# Computational notebook: a three-helix minibinder against an arginine-studded acetyltransferase surface

The target was a GCN5-family acetyltransferase from Actinomycetes, a member of a family that transfers acetyl groups from acetyl-CoA. The chosen site posed a mixed chemical problem. Proline, valine, leucine and tryptophan offered greasy surface, while several arginines stood close by and called for negative charge or hydrogen bonding. A binder had to satisfy both without burying a charge unpaired.

Target sequence: MLPSVRRVTERDVPLVIRLHHAALAAAGAHAGPGPWDDDLEDVAGAYLDAGGEFLVATAGPVVVGMGALRPVDAVTAEVKRMRVLPRWQGRGVGRAIGEALLLRARQLGFGRLVLDTTAQQKAAAGLYTSLGFERTGAAVVAGLPSVLFAREITPAQP

Starting binder sequence: MKKFNFQKESFSRKELEEILEEVEKLLNNPEKYHPDDVEFLKEFYKFLKTYLETGSFSKLFGEELSPEEEKEYLQELLGQLDIVLKQIQ

This is the structural model for those sequences.
């Protein structure tokens, strides 16, 4: 069953929160309770109303993945909340979301995408490289060794 | 909405595909559910729960998924339907 990608709805929010925690727990990357989930409690405000995007991937009726864009400035957006249910990893879901986010970023007028991922999430780095992102550095993010990625894109023309 | 008889002990593969398409349409629709849609989702939830507990996993998805993958998919669907149904109304 091939995944489809669409904009998040309000009904998806509890499923998005469930997916976020399930994916982090399986990867051993969960930081525990805290404010880092505040954007997921208000997806419309944090992403859609802010000029970004929040997408979900579905396999038929089942939500299996997500990914989002948050504006950094008028030219740059950050890719955030890239998650795929563990049992659906390695099946092209992350790539489908990533390709849709690239298209949305162009449509929204961004010229550059950035992101970070923890160094221990090697499958995520492979995905971003396959989507044309390049490593731009390393940092400590939320106390975890992380790799920085960026990609230049051509915004949609007016 | 297409009507389905959930009192049956089984559905053909084509019938199950049609049911899943209808469920997908309802779950993707941002608008408020009609009471008939809520009843359809509740009846499907009950059917799916019984099917997972007692059914022989036949080839619902043909060659796309193994029986084990099909079971995992349907278990995830059941869990997501539970969440959606608790949020309705």
């Amino acid at each position: 069953m091939l995944p489809s990608v669409r904009r998040v709805t309000e009904r998806d929010v509890p499923l998005v929160i469930r997916l976020h925690h399930a994916a982090l727990a399986a990867a051993g990357a969960h930081a525990g309770p805290g404010p880092w989930d505040d954007d997921l409690e208000d997806v419309a405000g944090a992403y859609l109303d802010a000029g970004g995007e929040f997408l979900v991937a579905t396999a038929g009726p089942v939500v299996v993945g997500m990914g989002a864009l948050r504006p950094v400035d008028a030219v740059t957006a950050e890719v955030k909340r890239m998650r795929v249910l563990p049992r659906w990893q390695g099946r092209g879901v992350g790539r489908a979301i990533g390709e849709a986010l690239l298209l949305r970023a162009r449509q929204l007028g961004f010229g550059r995408l950035v992101l970070d991922t923890t160094a221990q999430q090697k499958a995520a780095a492979g995905l971003y490289t396959s989507l044309g992102f390049e490593r731009t550095g390393a940092a400590v993010v939320a106390g975890l060794p992380s790799v920085l990625f960026a990609r230049e894109i051509t915004p949609a023309q007016p | 909405m297409k009507k389905f008889n959930f009192q049956k002990e089984s559905f053909s593969r084509k019938e199950l595909e049609e049911i899943l398409e209808e469920v997908e349409k309802l779950l993707n629709n941002p608008e408020k559910y009609h009471p008939d849609d809520v009843e359809f989702l509740k009846e499907f939830y009950k059917f799916l729960k019984t099917y997972l507990e007692t059914g022989s996993f036949s080839k619902l998805f043909g060659e796309e998924l193994s029986p084990e993958e099909e079971k995992e998919y349907l278990q995830e669907l059941l869990g997501q339907l539970d969440i959606v149904l608790k949020q309705i109304q």

Every structure and every outcome below was calculated; nothing was measured in the laboratory.

In the starting model, binder helix 1 lay against target Pro61, and the following loop reached target Arg11. Helix 3 carried the most varied contacts: Glu69, Glu72 and Glu76 paired with target Arg91, Arg87 and Arg18, while Tyr73, Leu77 and Gln80 covered the ground around target Val62. This design was the first template.

## Step 1: Glu31 to Tyr, Glu72 to Ile, Tyr73 to Arg

Loop residue Glu31 made a backbone hydrogen bond to target Arg11. On helix 3, Glu72 formed a salt bridge with target Arg87, and Tyr73 lay against target Met1, Ala59, Val62 and Trp88, with its side chain hydrogen-bonded to the backbone of Ala59.

Against the template, the triple variant was predicted to lose on affinity by a wide margin, so the template stayed. The model gave no trustworthy placement for the new side chains. A plausible reason is charge: the substitutions removed an acid facing Arg87 and put a cation in a largely nonpolar pocket.

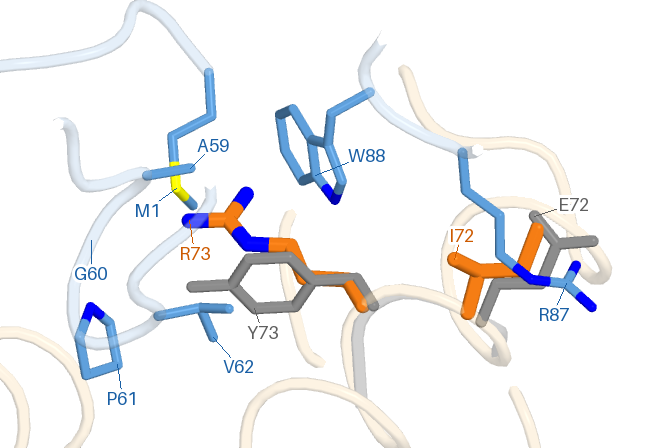
Close-up of Tyr73 to Arg and Glu72 to Ile, laid onto the earlier design's pose, with old side chains gray, new ones orange and target Met1, Ala59, Gly60, Pro61, Val62, Arg87 and Trp88 blue. Each close-up shows one of several predicted models, with close polar atoms joined by dashes; only those that persist from model to model count as bonds in the text.

## Step 2: Glu64 to Trp, Gln80 to Leu

Glu64, in the loop before helix 3, touched target Met1 and hydrogen-bonded to its backbone through the side chain. Gln80, on helix 3, lay against target Leu15, Val62 and Val63, and its side chain hydrogen-bonded to the backbone of Val63.

Relative to the template, this pair was predicted to bind much worse, and it was set aside. Trp64 contacted target Met1 and Leu2 and gained a backbone hydrogen bond to Arg91. Leu80 still covered Leu15 and Val62 and met Arg18, but the bond to Val63 was gone. The binder also shifted, trading helix 1 contacts at Pro61 for contacts with Arg11. Leucine's inability to hydrogen-bond through its side chain may have contributed.

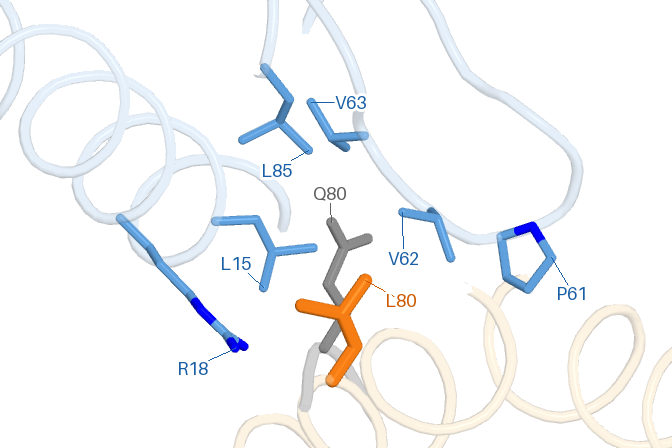
Close-up of Gln80 to Leu with target Leu15, Arg18, Pro61, Val62, Val63 and Leu85.

## Step 3: Leu20 to Val, Asn28 to Trp, Gln80 to Tyr

Two of these positions were on helix 1: Leu20 rested on target Pro61, and Asn28 contacted and hydrogen-bonded to target Arg6. The third was Gln80 again, with its bond to the Val63 backbone.

In the event of these three substitutions, affinity for the target was predicted to decrease greatly. The template did not change. No reliable interface emerged, so the contacts cannot explain the loss; the greater bulk of Trp28 and Tyr80 is one possible cause.

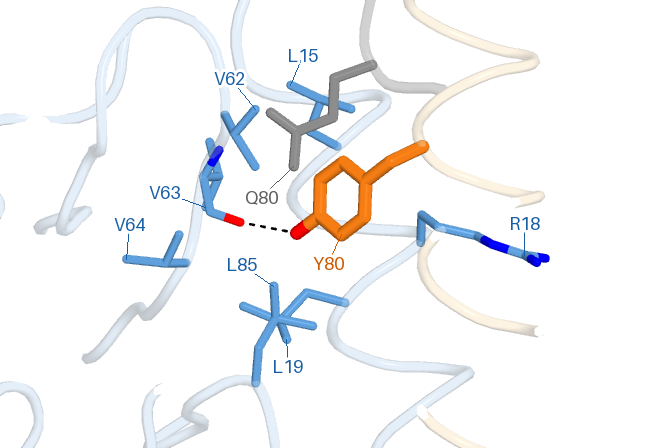
Close-up of Gln80 to Tyr with target Leu15, Arg18, Leu19, Val62, Val63, Val64 and Leu85.

## Step 4: Glu24 to Gln, Glu31 to Leu

Glu24 on helix 1 lay over target Gly60 and Pro61. Glu31 in the next loop touched Arg11 through a backbone hydrogen bond.

Against the template, the pair was predicted to tie on affinity, and the template was kept. Gln24 held the same surface and added a side-chain hydrogen bond to the backbone of Gly60. Leu31 kept its bond to Arg11, which is unsurprising for a bond made by the backbone. The side chains of Glu24 and Glu31 therefore seemed to matter little here.

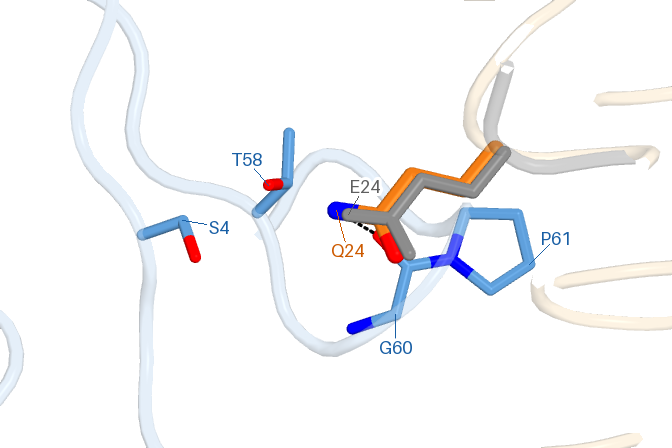
Close-up of Glu24 to Gln with target Ser4, Thr58, Gly60 and Pro61.

## Step 5: Tyr33 to Phe, Glu76 to Gln

Loop residue Tyr33 contacted and hydrogen-bonded to target Arg11. Glu76, midway along helix 3, paired with target Arg18 and lay against Val62 and Leu85.

Relative to the template, this variant was predicted to bind worse, and the template stood. Phe33 still covered Arg11 but lost the hydrogen bond; Gln76 kept its Val62 and Leu85 contacts but lost the salt bridge. New backbone bonds from Leu26 and Leu27 to Arg11 did not rescue the prediction. The loss of polar pairing with two arginines probably contributed, though the two substitutions cannot be separated.

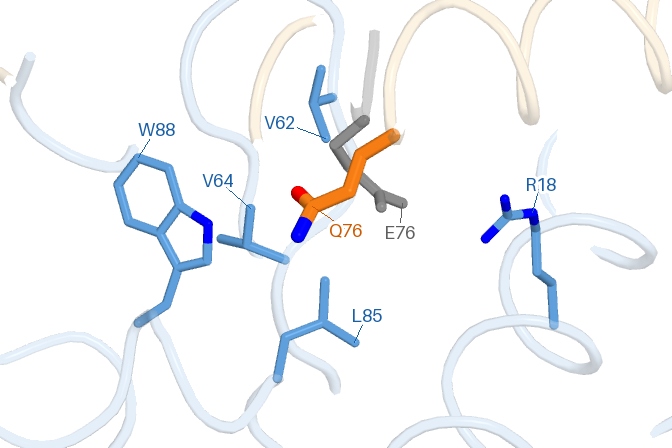
Close-up of Glu76 to Gln with target Arg18, Val62, Val64, Leu85 and Trp88.

## Step 6: Glu72 to Arg, Tyr73 to Phe, Gln80 to Glu

All three lay on helix 3. Glu72 paired with target Arg87, Tyr73 filled the pocket around Val62 and Trp88 while bonding to the Ala59 backbone, and Gln80 bonded to the Val63 backbone.

In the event of this trio, affinity for the target was predicted to stay put, so nothing was carried forward. Arg72 still touched Arg87 but without a salt bridge. Phe73 kept Val62 and Trp88 and lost the Ala59 bond. Glu80 retained the Val63 bond and gained a salt bridge with Arg18, which may have offset the charge lost at 72. The binder shifted, losing helix 1 contacts at Pro61 while His34 and Asp36 met Arg11.

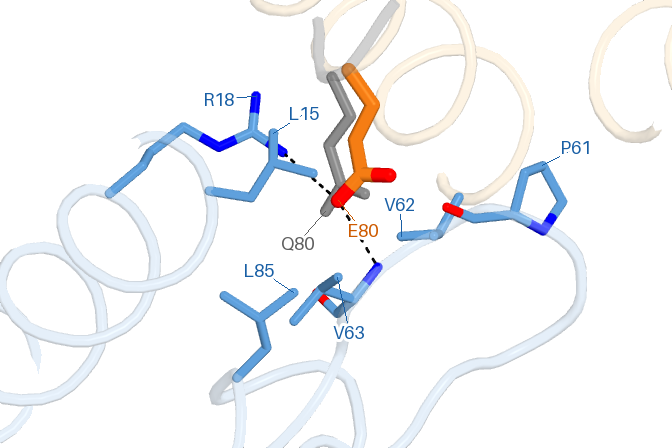
Close-up of Gln80 to Glu with target Leu15, Arg18, Pro61, Val62, Val63 and Leu85.

## Step 7: Lys32 to Gln, Glu69 to Asp

Lys32, in the loop after helix 1, only grazed target Arg11. Glu69, near the start of helix 3, formed a salt bridge with target Arg91.

Against the template, the pair was predicted to come out level on affinity, and the template remained. Gln32 was as peripheral as the lysine had been, and Asp69 preserved the salt bridge. Keeping the negative charge at 69 is a sufficient, though inferred, account of the tie.

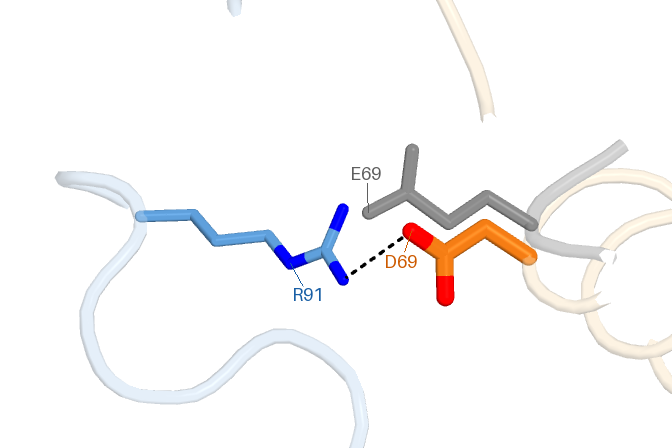
Close-up of Glu69 to Asp with target Arg91.

## Step 8: Phe61 to Tyr, Glu76 to Tyr, Gln80 to Ala

Phe61, in the loop before helix 3, lay on target Met1. Glu76 made its salt bridge with Arg18, and Gln80 its bond to the Val63 backbone.

Relative to the template, this trio was predicted to bind worse; it was not adopted. Tyr61 reached Ala59 and Trp88 and formed a backbone-to-backbone hydrogen bond with Met1. Tyr76 kept Val62 and Leu85 but no longer offered a charge to Arg18, bonding to it only through its backbone. Ala80 barely met Leu15 and Arg18. The binder again moved away from Pro61 on helix 1 and toward Arg11. Alanine's small, nonpolar side chain could not replace glutamine's contacts, a likely part of the loss.

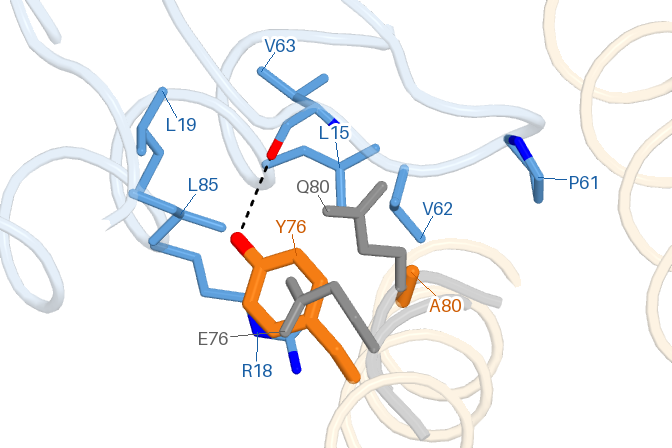
Close-up of Glu76 to Tyr and Gln80 to Ala with target Leu15, Arg18, Leu19, Pro61, Val62, Val63 and Leu85.

## Step 9: Glu69 to Asp, Glu76 to Lys, Ile83 to Glu

On helix 3, Glu69 paired with target Arg91 and Glu76 with target Arg18, while Ile83 covered target Leu15.

In the event of these substitutions, affinity for the target was predicted to fall sharply, and the template was retained. The interface could not be placed with confidence. Lys76 would bring positive charge toward an arginine and Glu83 would bring charge to a leucine, so mismatched polarity is a reasonable inference.

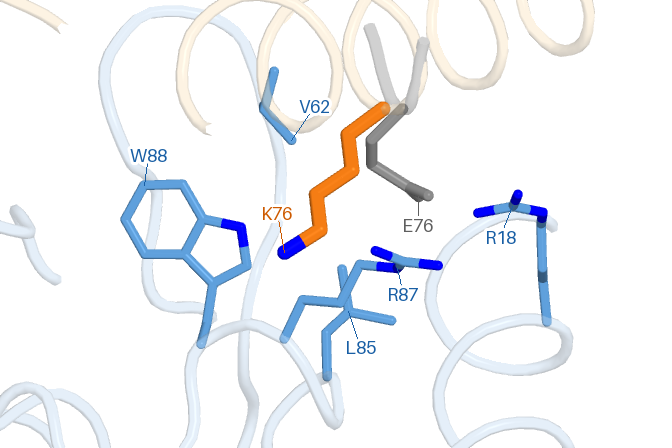
Close-up of Glu76 to Lys, laid onto the earlier design's pose, with target Arg18, Val62, Leu85, Arg87 and Trp88.

## Step 10: His34 to Asp, Tyr73 to Phe

His34, in the loop before helix 2, had no steady contact with the target. Tyr73 occupied the pocket formed by target Met1, Ala59, Val62 and Trp88, with its side-chain bond to the Ala59 backbone.

Against the template, the pair was predicted to win on affinity, and it became the new template. Asp34 now lay on target Arg11, and Phe73 kept Val62 and Trp88 without the Ala59 bond. In the shifted arrangement, Asp36 touched Thr9 and Arg11, Asp37 formed a salt bridge with Arg11, and Val23 and Glu24 left Pro61. Added negative charge near Arg11 may have helped, but neither substitution was tested alone.

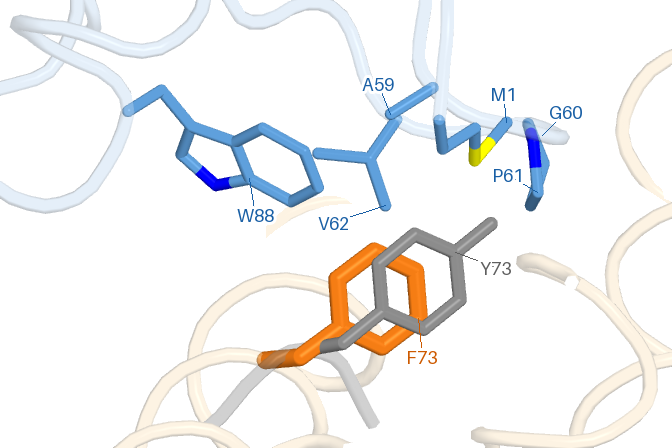
Close-up of Tyr73 to Phe with target Met1, Ala59, Gly60, Pro61, Val62 and Trp88.

## Step 11: Glu43 to Thr, Phe47 to Leu, Ile83 to Phe

In the new template, helix 2 had taken over target Pro61: Glu43 lay on it, and Phe47 covered it together with Gly60. On helix 3, Ile83 touched target Pro14, Leu15 and Arg18.

Relative to the template, the trio was predicted to bind far worse, so the step 10 design stayed. No dependable contacts were available to explain why. Altered side-chain size at two nonpolar contacts, 47 and 83, may have upset the fit.

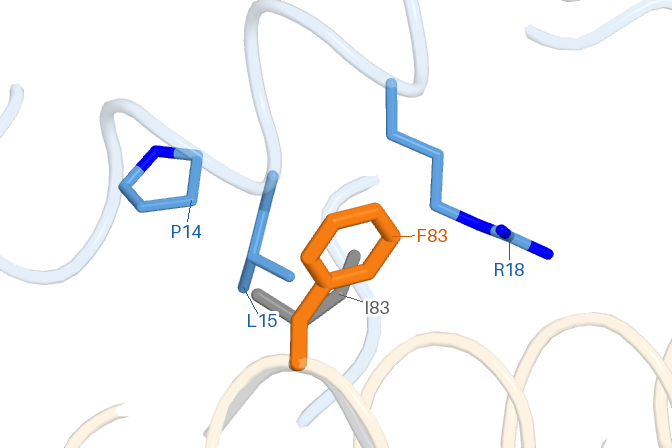
Close-up of Ile83 to Phe with target Pro14, Leu15 and Arg18.

## Step 12: Asp37 to Tyr, Glu63 to Leu

Asp37, at the start of helix 2, paired with target Arg11. Glu63, in the loop before helix 3, touched target Met1, hydrogen-bonded to its backbone and formed a salt bridge with Arg91.

In the event of both substitutions, affinity for the target was predicted to decrease, and the template was unchanged. Tyr37 and Leu63 kept contact with Arg11 and Met1 but not the charged or polar bonds. Asp34 picked up a salt bridge with Arg11, while Gln87 lost its Arg11 contacts. Removing two acids beside arginines is the likeliest common reason.

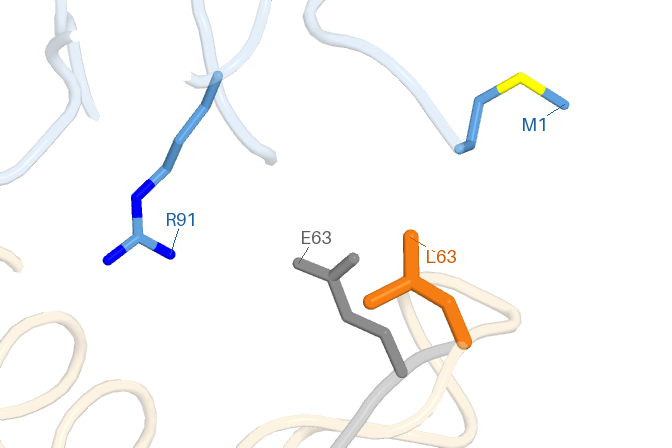
Close-up of Glu63 to Leu with target Met1 and Arg91.

## Step 13: Gly79 to Glu, Gln80 to Asn, Gln87 to Asn

Gly79 on helix 3 only brushed target Arg18. Gln80 contacted Leu15, Val62 and Val63 and bonded to the Val63 backbone. Near the helix's end, Gln87 touched Arg11 and Pro14 and exchanged hydrogen bonds with Arg11 through both backbone and side chain.

Against the template, this trio was predicted to win on affinity and became the next template. Glu79 formed a salt bridge with Arg18. Asn80 kept Leu15, Val62 and the Val63 bond; Asn87 kept Pro14 and its backbone bond to Arg11. Glu76 turned from Arg18 to pair with Arg87 and hydrogen-bond to Trp88. The added acid at 79 is a plausible contributor, but the gain belongs to the set.

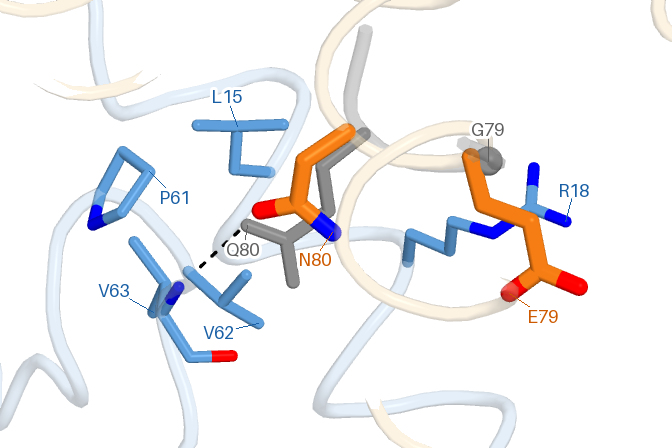
Close-up of Gln80 to Asn and Gly79 to Glu with target Leu15, Arg18, Pro61, Val62 and Val63.

## Step 14: Asp37 to Lys, Glu79 to Val

Asp37 paired with target Arg11 from helix 2, and Glu79 with target Arg18 from helix 3.

Relative to the template, this pair was predicted to bind much worse; the step 13 design was kept. Lys37 and Val79 still touched their arginines, but both salt bridges were lost. Glu76 recovered a salt bridge with Arg18 but lost its bond to Trp88. Lost charge pairing, made worse by a lysine facing an arginine, fits the result.

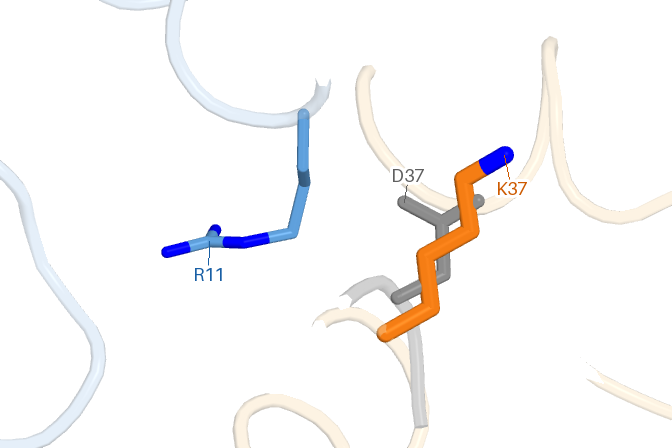
Close-up of Asp37 to Lys with target Arg11.

## Step 15: Glu72 to Leu, Glu76 to Asp, Asn87 to Asp

Glu72 and Glu76 both paired with target Arg87, and Glu76 also bonded to Trp88. Asn87 made a backbone hydrogen bond to Arg11 and lay on Pro14.

In the event of this trio, affinity for the target was predicted to drop, so the template held. Leu72 touched Arg87 without a salt bridge. Asp76 paired with both Arg18 and Arg87 but lost Trp88. Asp87 gained a salt bridge with Arg11, while Asp34 and Asp37 lost contact with that arginine. The new pairing at 87 may simply have displaced older ones.

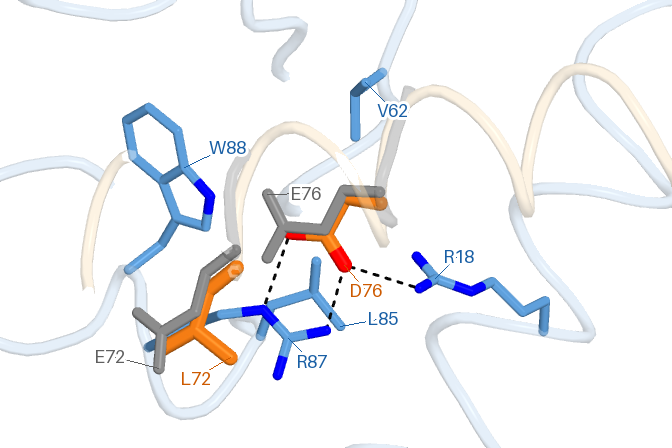
Close-up of Glu76 to Asp and Glu72 to Leu with target Arg18, Val62, Leu85, Arg87 and Trp88.

## Step 16: Asp37 to Asn, Phe61 to Lys, Glu69 to Gln

Asp37 paired with target Arg11, Glu69 with target Arg91, and Phe61 lay on target Met1 and Ala59.

Against the template, the variant was predicted to lose heavily on affinity, and it was dropped. Asn37 still touched Arg11, Gln69 barely reached Arg91, and Lys61 kept only Met1. The Glu72 salt bridge with Arg87 also disappeared. Neutralizing two acids that faced arginines probably weakened the modelled interface.

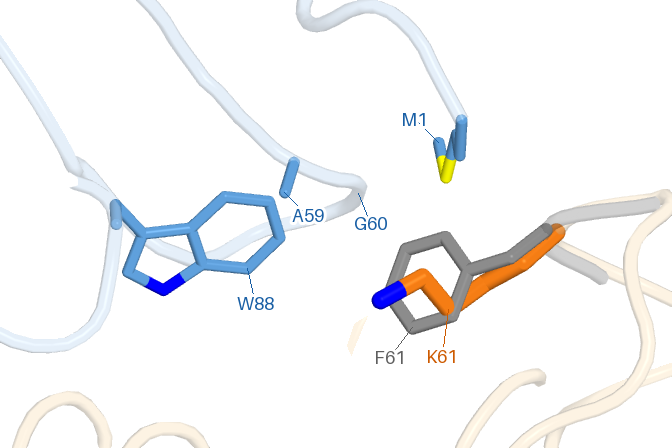
Close-up of Phe61 to Lys with target Met1, Ala59, Gly60 and Trp88.

## Step 17: Glu76 to Asp, Asn80 to Gln, Asn87 to Asp

Glu76 paired with target Arg87 and bonded to Trp88, Asn80 bonded to the Val63 backbone, and Asn87 bonded to Arg11 through its backbone.

Relative to the template, this trio was predicted to bind worse, and the template stood. Asp76 kept both polar bonds but no longer touched the Arg87 side. Gln80 kept the Val63 bond and regained contact with Val63 itself. Asp87 paired with Arg11, yet Asp34 and Asp37 again lost it, and Glu72 lost Arg87. These exchanges do not clearly explain the loss.

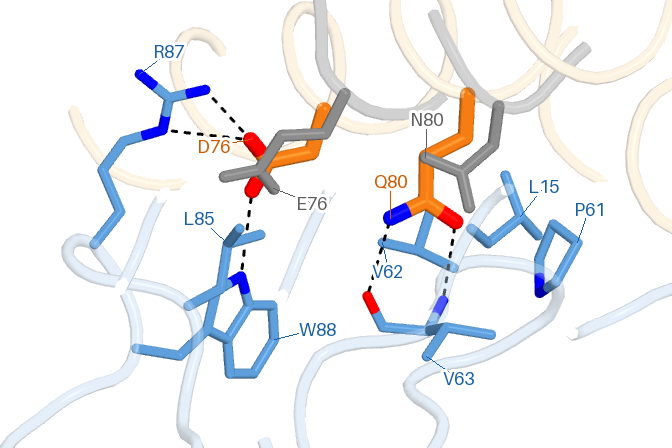
Close-up of Asn80 to Gln and Glu76 to Asp with target Leu15, Pro61, Val62, Val63, Leu85, Arg87 and Trp88.

## The best design

The step 13 design finished as the best overall. It combined His34 to Asp, Tyr73 to Phe, Gly79 to Glu, Gln80 to Asn and Gln87 to Asn, and was predicted to bind far better than the starting design.

Final binder sequence: MKKFNFQKESFSRKELEEILEEVEKLLNNPEKYDPDDVEFLKEFYKFLKTYLETGSFSKLFGEELSPEEEKEFLQELLENLDIVLKNIQ

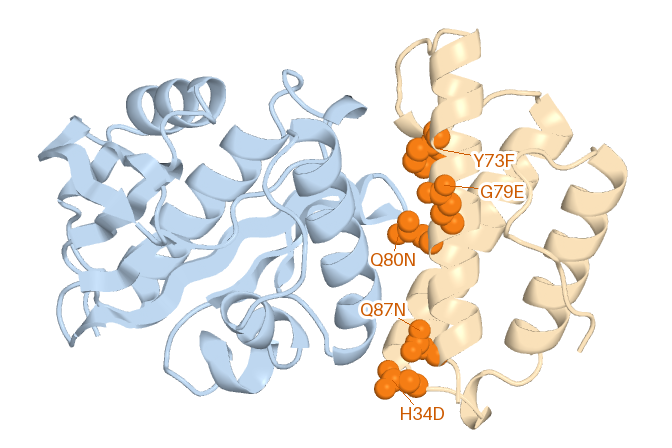
The whole final complex, with the target pale blue, the binder pale orange and the side chains that differ from the start shown as orange spheres.

## What this target wants from a binder

The predictions favored acids placed against the target's arginines. Binder Asp37 served Arg11; Tyr, Lys and Asn there all appeared in losing variants. Glu79 joined a winning set beside Arg18, and Val79 a losing one. Glu69 suited Arg91, with Asp tolerated in one tied pair. Glu72 suited Arg87: Ile and Leu accompanied losses, although Arg was tolerated in one compensated trio. Every replacement of Glu76, even Asp, fell in a losing variant, so both its charge and its length may matter.

More acid was not always better. Asp87 gained a salt bridge with Arg11 in two losing variants, but Glu76 to Asp was present both times, so the fault cannot be assigned. Asn87 is the safer choice on this evidence.

Around target Val62 and Trp88, position 73 favored an aromatic side chain; Phe appeared in a tie and a win, Arg in a large loss. Position 80 favored a polar side chain able to bond to the Val63 backbone. Leu, Tyr and Ala all accompanied losses, while Asn joined a win; its advantage over Gln remains unproven.

Phe47 on Pro61, Phe61 on Met1 and Ala59, and Ile83 on Leu15 were best left alone, since every substitution tried there came with a predicted loss, though never in isolation. Positions 24 and 31 were more forgiving, tolerating Gln and Leu together. The patterns to avoid are positive charge facing the arginines, charge set against the greasy patches, and nonpolar side chains where a polar bond is needed.